A phenylalanine on an exposed β-strand marks this site, offering a binder both an aromatic ring and backbone hydrogen-bonding groups. It belongs to a bacterial glycosyltransferase family 2 protein, approached here with a nanobody. Every structure and binding outcome below was computed rather than measured.

Target sequence: MQHLVSIIMPCYNSENYIEEAIKSVIGQTYENWELIIIDDCSNDNSISIVKKYCMQDKRILFYQNEKNIGTAKTRNKGVEFAKGQYIAFLDSDDIWYKEKLNKQVFF

Starting nanobody: QVQLQESGGGLVQPGGSLRLSCAASGSISNISLRGWYRQAPGKQRELVAAIQITGFRLYADSVKGRFTISRDNAKNTVYLQMNSLKPEDTAVYYCTARDRVTGEDYWGQGTQVTVSS

Modelled complex:
């Protein structure tokens, strides 16, 4: 009986980092999450990388801003899509250890 | 108590078109209709097309440019327009949805698409 965690990931020109950030979410021992990636008009390979993972994992959702609006507003856009009882934030250049969500949900 | 009903399958000649529909009914307030997977005999089920709650559309490489997914939220229905059909598109097509709160997956019973030369 795991409550849904909505993980908000703003993304801007993160081609060198975002894949490992996504993998760290997929590797979580807590399974009932959704990863909401909001792209803030990247022009590098970030979008191609995200599309690949959306094809592989149905819990990964993607939205692209129509114009660059900055990290704070991009994060807020992600919250608008969230359905989870809990909301967590992960920057596209950061990595979570595999027990991160389990520790936060139960503590 | 979620039911998914596929329709629109059938027998068609190569180059032909079909339109699949999937309607959701029951306790659907948390349900996100996703789209279609297909399974040919002896093969694994594979994603064909999906539309996310964000509006983002996904297509398998083998169907890009030929298939179009769309959604009518008022009817709780997703559609797959299949054009330029090929024999390799022959499969049972399954509609799928997810309860976003519980993570539970729902599958339709499938509709057969047969493309024969």
């Amino acid at each position: 009986m795991q409550h849904l965690v909505s993980i908000i990931m703003p993304c801007y020109n993160s081609e060198n980092y975002i894949e490992e950030a996504i993998k760290s979410v997929i590797g979580q021992t807590y399974e009932n999450w959704e990863l909401i990636i909001i792209d803030d008009c990247s022009n590098d390979n970030s979008i191609s990388i995200v599309k690949k993972y959306c094809m592989q994992d149905k819990r990964i959702l993607f939205y692209q801003n129509e114009k660059n609006i900055g990290t704070a507003k991009t994060r807020n856009k992600g919250v608008e899509f969230a359905k989870g009882q809990y909301i967590a934030f992960l920057d596209s250049d950061d990595i979570w250890y595999k027990e991160k969500l389990n520790k936060q949900v139960f503590f | 108590q979620v039911q998914l009903q596929e329709s629109g399958g059938g027998l068609v000649q190569p180059g032909g078109s079909l339109r699949l529909s999937c309607a959701a009914s029951g306790s659907i307030s948390n349900i996100s209709l996703r789209g279609w997977y297909r399974q040919a005999p002896g093969k694994q089920r594979e994603l064909v097309a999906a539309i996310q709650i964000t509006g983002f559309r996904l297509y398998a490489d083998s169907v890009k440019g030929r298939f179009t997914i769309s959604r009518d939220n008022a009817k709780n229905t997703v559609y797959l327009q299949m054009n330029s059909l090929k024999p390799e598109d022959t499969a049972v097509y399954y509609c799928t949805a997810r309860d976003r709160v519980t993570g539970e997956d729902y599958w339709g019973q499938g509709t057969q698409v047969t493309v024969s030369s």

Numbering is sequential along each chain, not an antibody scheme. The phenylalanine is target F62, flanked by a helix carrying K51, C54 and M55 and loops carrying K58, R59 and K83. All substitutions were in the binder.

## Design 1: D105Y

For predicted binding, D105Y was very harmful. D105 in CDR3 had formed a salt bridge with target K58, and the variant could not be placed reliably. A bulky, neutral ring probably could not replace that charge pairing.

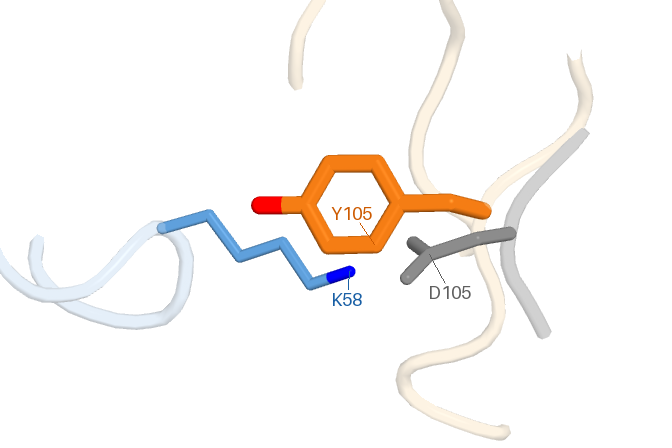
D105Y overlaid on the earlier pose near target K58, with the old side chain gray, the new one orange and target residues blue. Only one of the repeated predictions is pictured each time, with dashes for its possible hydrogen bonds; some don't hold up in repeat predictions, and the text doesn't count them.

## Design 2: S29T+R34H+T54L

Scoring S29T+R34H+T54L suggested better binding, making this the best design so far. In CDR1, positions 29 and 34 let go of target K83 and K58. In CDR2, L54 still lay against target Y63 and F81 but lost threonine's contact and backbone hydrogen bond with F62. Removing an arginine beside K58 may have eased repulsion, though no substitution was isolated.

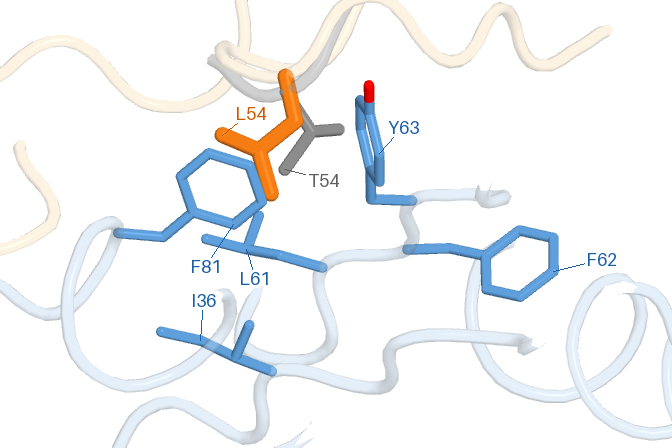
T54L beside target L61, F62, Y63 and F81.

## Design 3: T96Y+R98Y

With T96Y+R98Y, predicted affinity improved, and both CDR3 substitutions were carried forward. T96 had only grazed target K58, whereas Y96 rested against it. R98 had touched K58 with its charge close to target R59; Y98 contacted both without that repulsion. Aromatic rings suit long, cationic side chains, which may have outweighed the loss of binder V101's backbone hydrogen bond to target N32.

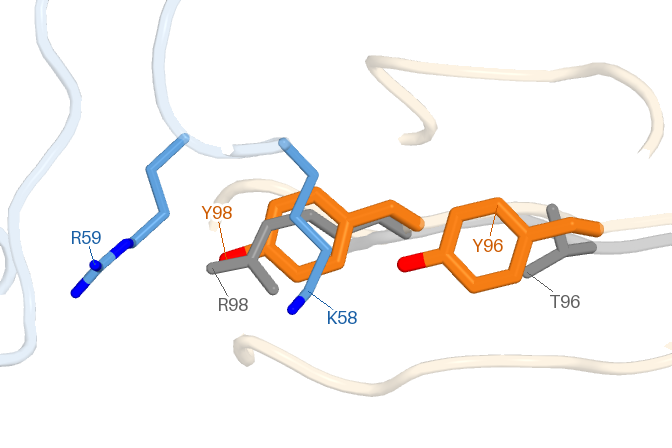
T96Y and R98Y beside target K58 and R59.

## Design 4: Q52V+F56D+R100N

The Q52V+F56D+R100N variant showed sharply reduced predicted binding and had no dependable pose. In CDR2, Q52 had hydrogen-bonded to the backbone of target I60 and F62, while F56 covered K51 and F62. In CDR3, R100 had paired with target E34 and hydrogen-bonded to the F81 backbone. Hydrogen bonding, aromatic bulk and charge changed together, so the blame cannot be divided.

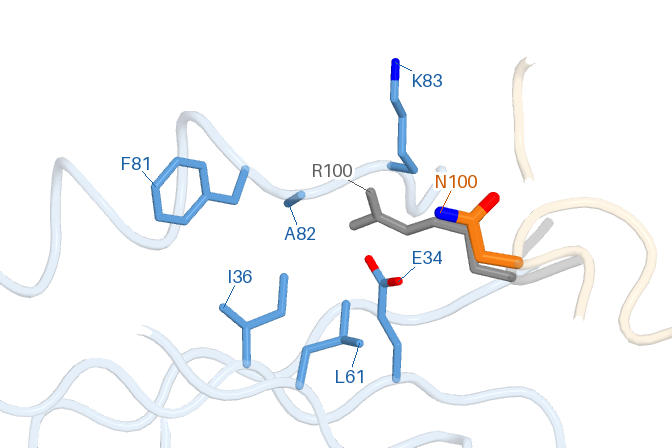
R100N overlaid on the earlier pose near target E34, F81 and K83.

## Design 5: I53D+Y98D

In the I53D+Y98D variant, modelled recognition was poorer. D98 formed a salt bridge with target K58 but lost tyrosine's contact with R59, while position 53 in CDR2 merely brushed target K83 instead of L61. Binder Y96 also gained a hydrogen bond to K58. New polar contacts may not have repaid the lost ring and the cost of stripping water from carboxylates.

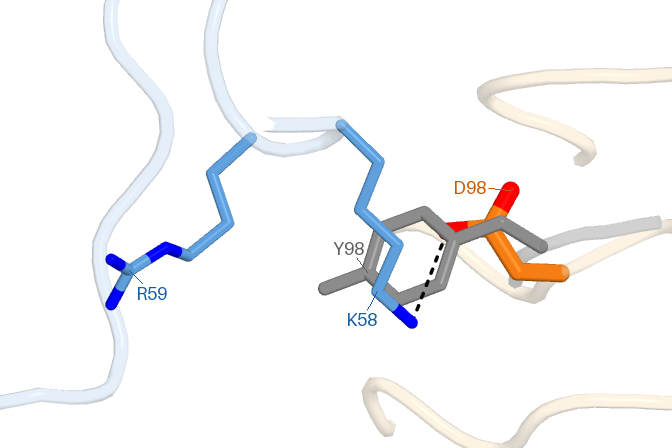
Y98D beside target K58 and R59.

## Design 6: S32T+L54T

For predicted binding, S32T+L54T was roughly inconsequential, and it was not kept. Position 32 in CDR1 skimmed target L61 as either residue. T54 regained its contact and backbone hydrogen bond with target F62, with no clear net benefit in this pairing.

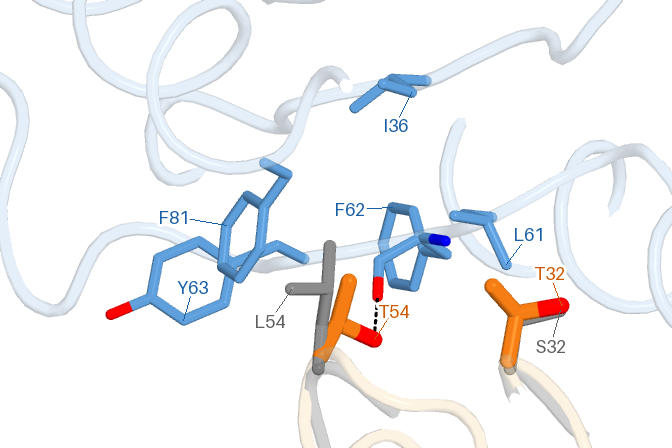
L54T and S32T near target L61, F62, Y63 and F81.

## Design 7: N30I+Y98R

Scoring N30I+Y98R suggested poorer binding. I30 in CDR1 made fuller contact with target K83 than asparagine had, and binder L33 now met K58. R98, however, touched K58 without covering R59. Returning a positive charge to this basic patch was the likelier cause.

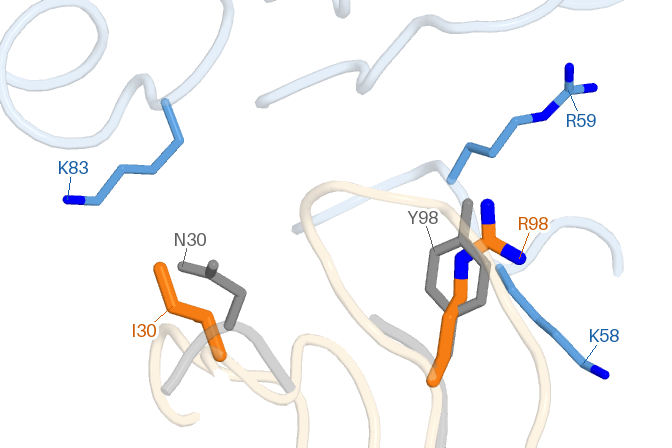
Y98R and N30I near target K58, R59 and K83.

## Design 8: N30Q+Y59F+R100K

With N30Q+Y59F+R100K, predicted affinity diminished. Position 30 stayed marginal to target K83, as did binder 59 in CDR2 to the target helix. K100 preserved the salt bridge to target E34 but lost the hydrogen bond to the F81 backbone. Arginine's broad guanidinium can reach several acceptors at once, so charge alone may have been insufficient.

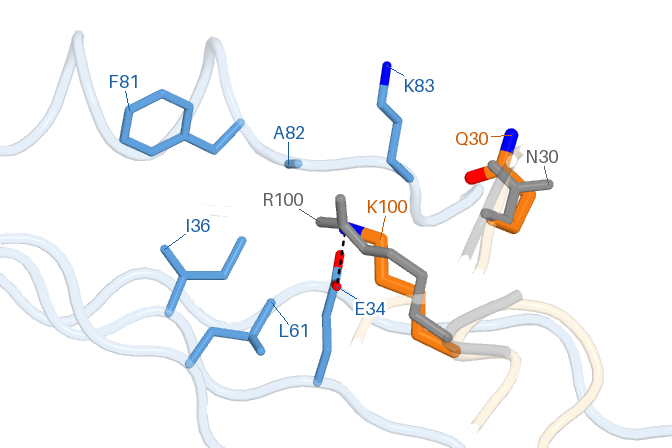
R100K and N30Q near target E34, F81 and K83.

## Design 9: N30S

The N30S variant showed essentially unchanged predicted binding and was set aside. Serine gave up asparagine's faint contact with target K83, apparently at little cost. Binder R100 gained contact with target L61 but also brought its charge near K83.

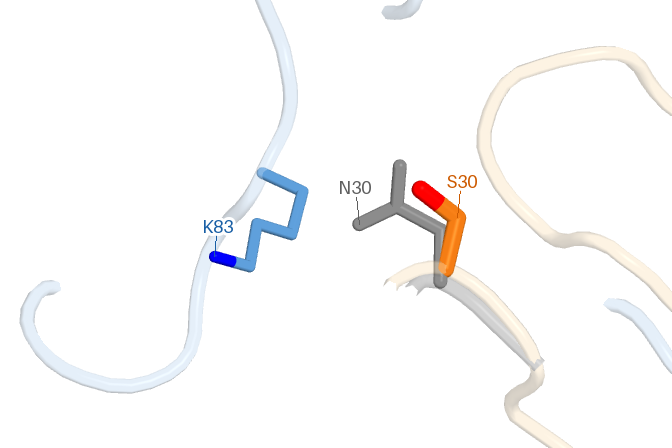
N30S beside target K83.

## Design 10: N30T

In the N30T variant, modelled recognition was intact but no better. Threonine likewise had no lasting contact with the target, suggesting that position 30 contributed little. N30 stayed.

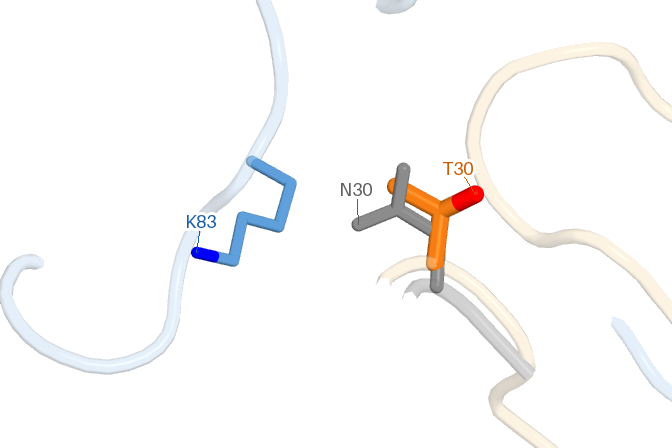
N30T beside target K83.

## Design 11: N30Q+F56W+R100Q

For predicted binding, N30Q+F56W+R100Q was harmful. Q30 drifted clear of the target, and W56 kept target F62 but exchanged K51 for I47. Neutral Q100 reduced the salt bridge with target E34 to a hydrogen bond and lost the bond to F81. Either the weaker pairing or the larger ring could have been responsible.

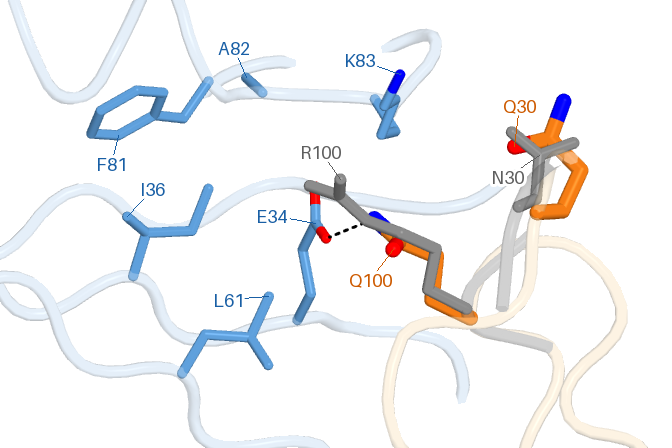
R100Q and N30Q near target E34, F81 and K83.

## Design 12: Q52L+L58P+R100K

Scoring Q52L+L58P+R100K suggested much poorer binding, and no trustworthy pose emerged. Leucine lacks the amide with which Q52 had gripped the target strand. Proline may have distorted CDR2 where L58 had lain against target C54 and M55, and lysine again replaced the arginine linking target E34 and F81.

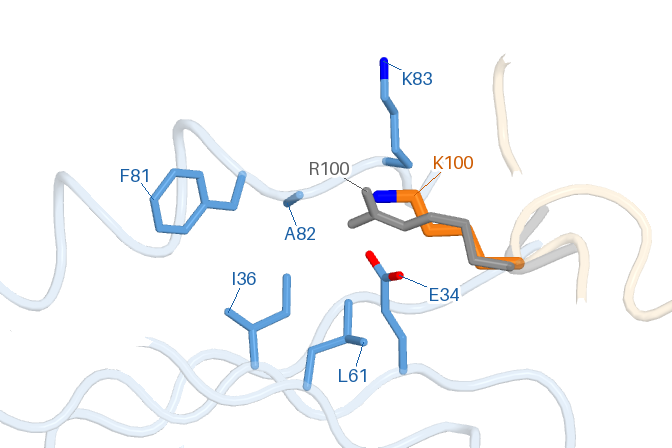
R100K overlaid on the earlier pose near target E34, F81 and K83.

## Design 13: Y98F

With Y98F, predicted affinity was retained. Phenylalanine lay against target K58 and R59 just as tyrosine had, implying that the ring mattered more than the hydroxyl. Y98 remained in the best design so far.

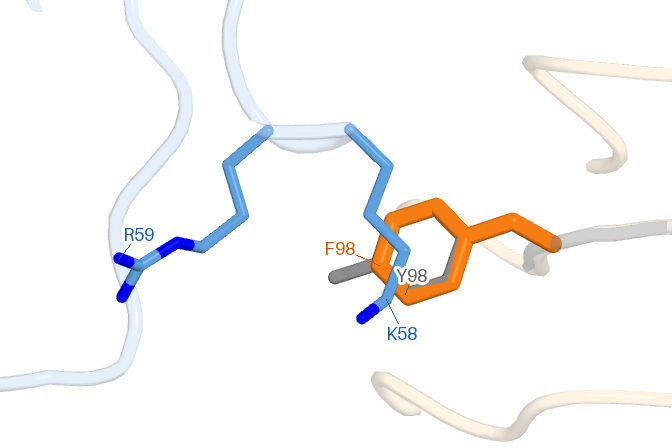
Y98F beside target K58 and R59.

## Design 14: L58Y+Y96R+Y98E

The L58Y+Y96R+Y98E variant showed greatly reduced predicted binding, with its placement uncertain. Both rings beside target K58 were gone, one replaced by a potentially repulsive arginine. Tyrosine may also have been too large for leucine's place against target C54 and M55.

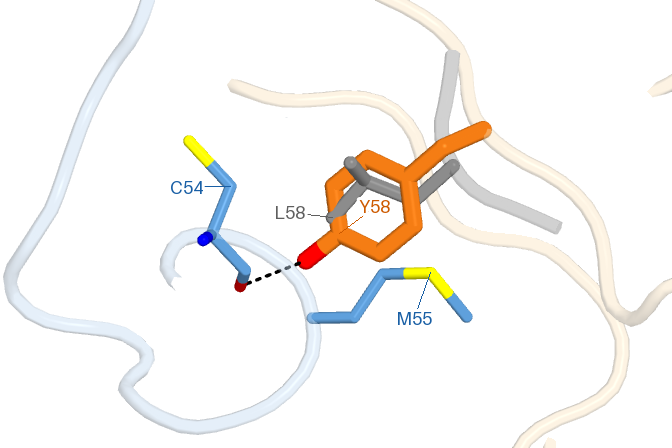
L58Y near target C54 and M55.

## Design 15: L54T

In the L54T variant, modelled recognition was better, and it became the best design so far. Threonine kept leucine's contacts with target Y63 and F81, added F62 and hydrogen-bonded to its backbone. A small hydroxyl-bearing side chain thus seemed to suit this strand edge. In hindsight, design 2 probably gained through its CDR1 substitutions, and S32T may have masked the benefit in design 6, although its contacts do not show why.

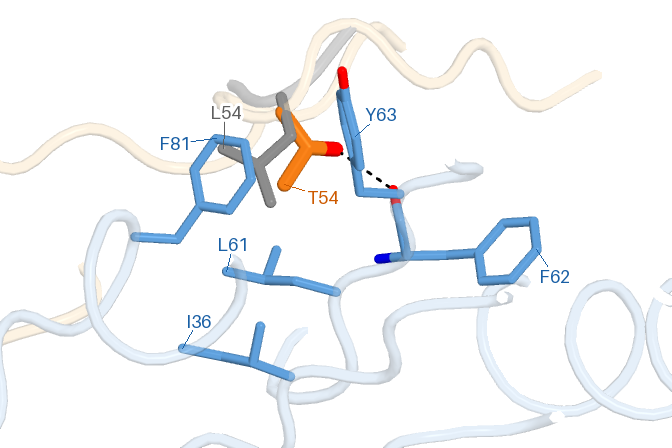
L54T beside target L61, F62, Y63 and F81.

## Design 16: S32I+R100K+V101H

For predicted binding, S32I+R100K+V101H was very harmful. I32 only grazed target K58 and L61, and H101 lost valine's light contacts with target L4, N32 and K83. K100 abandoned target E34, F81 and K83 for L4 and the W33 backbone. Losing the salt bridge plausibly contributed much of the damage.

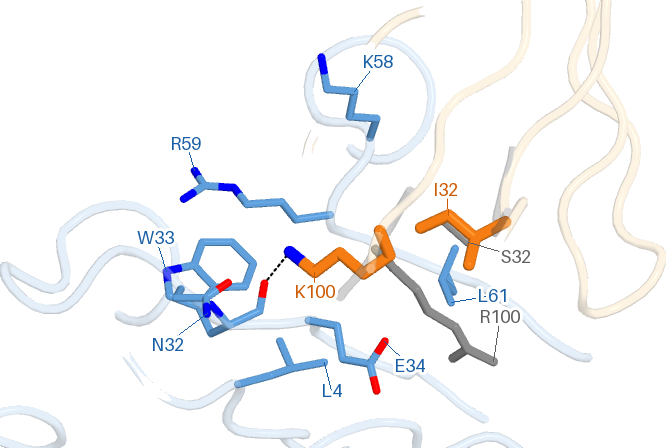
R100K and S32I near target L4, W33, E34, K58 and L61.

## Design 17: L33G+L58M+Y96N

Scoring L33G+L58M+Y96N suggested little change in binding, and it was not adopted. M58 covered target C54 and M55 as leucine had, while G33 in CDR1 lost a faint contact with target K58. Y96 had by now only skimmed K58; N96 hydrogen-bonded to it, as did framework Y37. Neither these bonds nor new contacts from binder T29 and I53 brought a net gain.

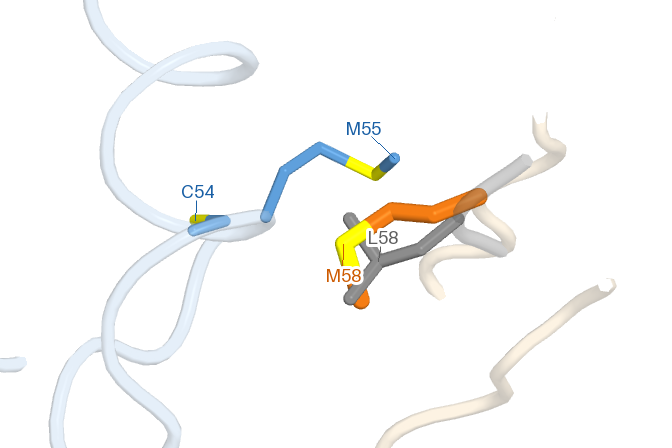
L58M beside target C54 and M55.

## What the target wants

Design 15 was the best overall, with a confidently modelled interface and far better predicted binding than the start. It carried S29T+R34H+T96Y+R98Y, with position 54 back at threonine.

Final nanobody: QVQLQESGGGLVQPGGSLRLSCAASGSITNISLHGWYRQAPGKQRELVAAIQITGFRLYADSVKGRFTISRDNAKNTVYLQMNSLKPEDTAVYYCYAYDRVTGEDYWGQGTQVTVSS

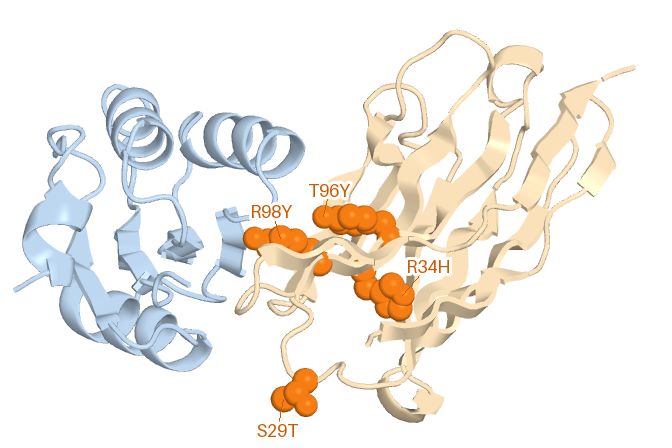
The final complex, with the target pale blue, the binder pale orange and side chains differing from the start as orange spheres.

Along the target strand at I60 to Y63, the predictions favored side chains that hydrogen-bond to backbone: binder Q52 and T54. Beside it they favored hydrophobic cover, with binder F56 on target K51 and F62, leucine or methionine at 58 on C54 and M55, and framework L47 on M55. At target K58 and R59, they favored tyrosine or phenylalanine at binder 98, with D105 supplying the salt bridge to K58. Binder R100 linked target E34 to the F81 backbone, while position 30 tolerated small polar alternatives.

The predictions argued against replacing D105 with tyrosine and, less directly, against charge at 98, nonpolar residues at 52, proline or tyrosine at 58, and replacing R100, even with lysine. Those latter cautions, like the preference for F56, rest on combined substitutions and are less certain.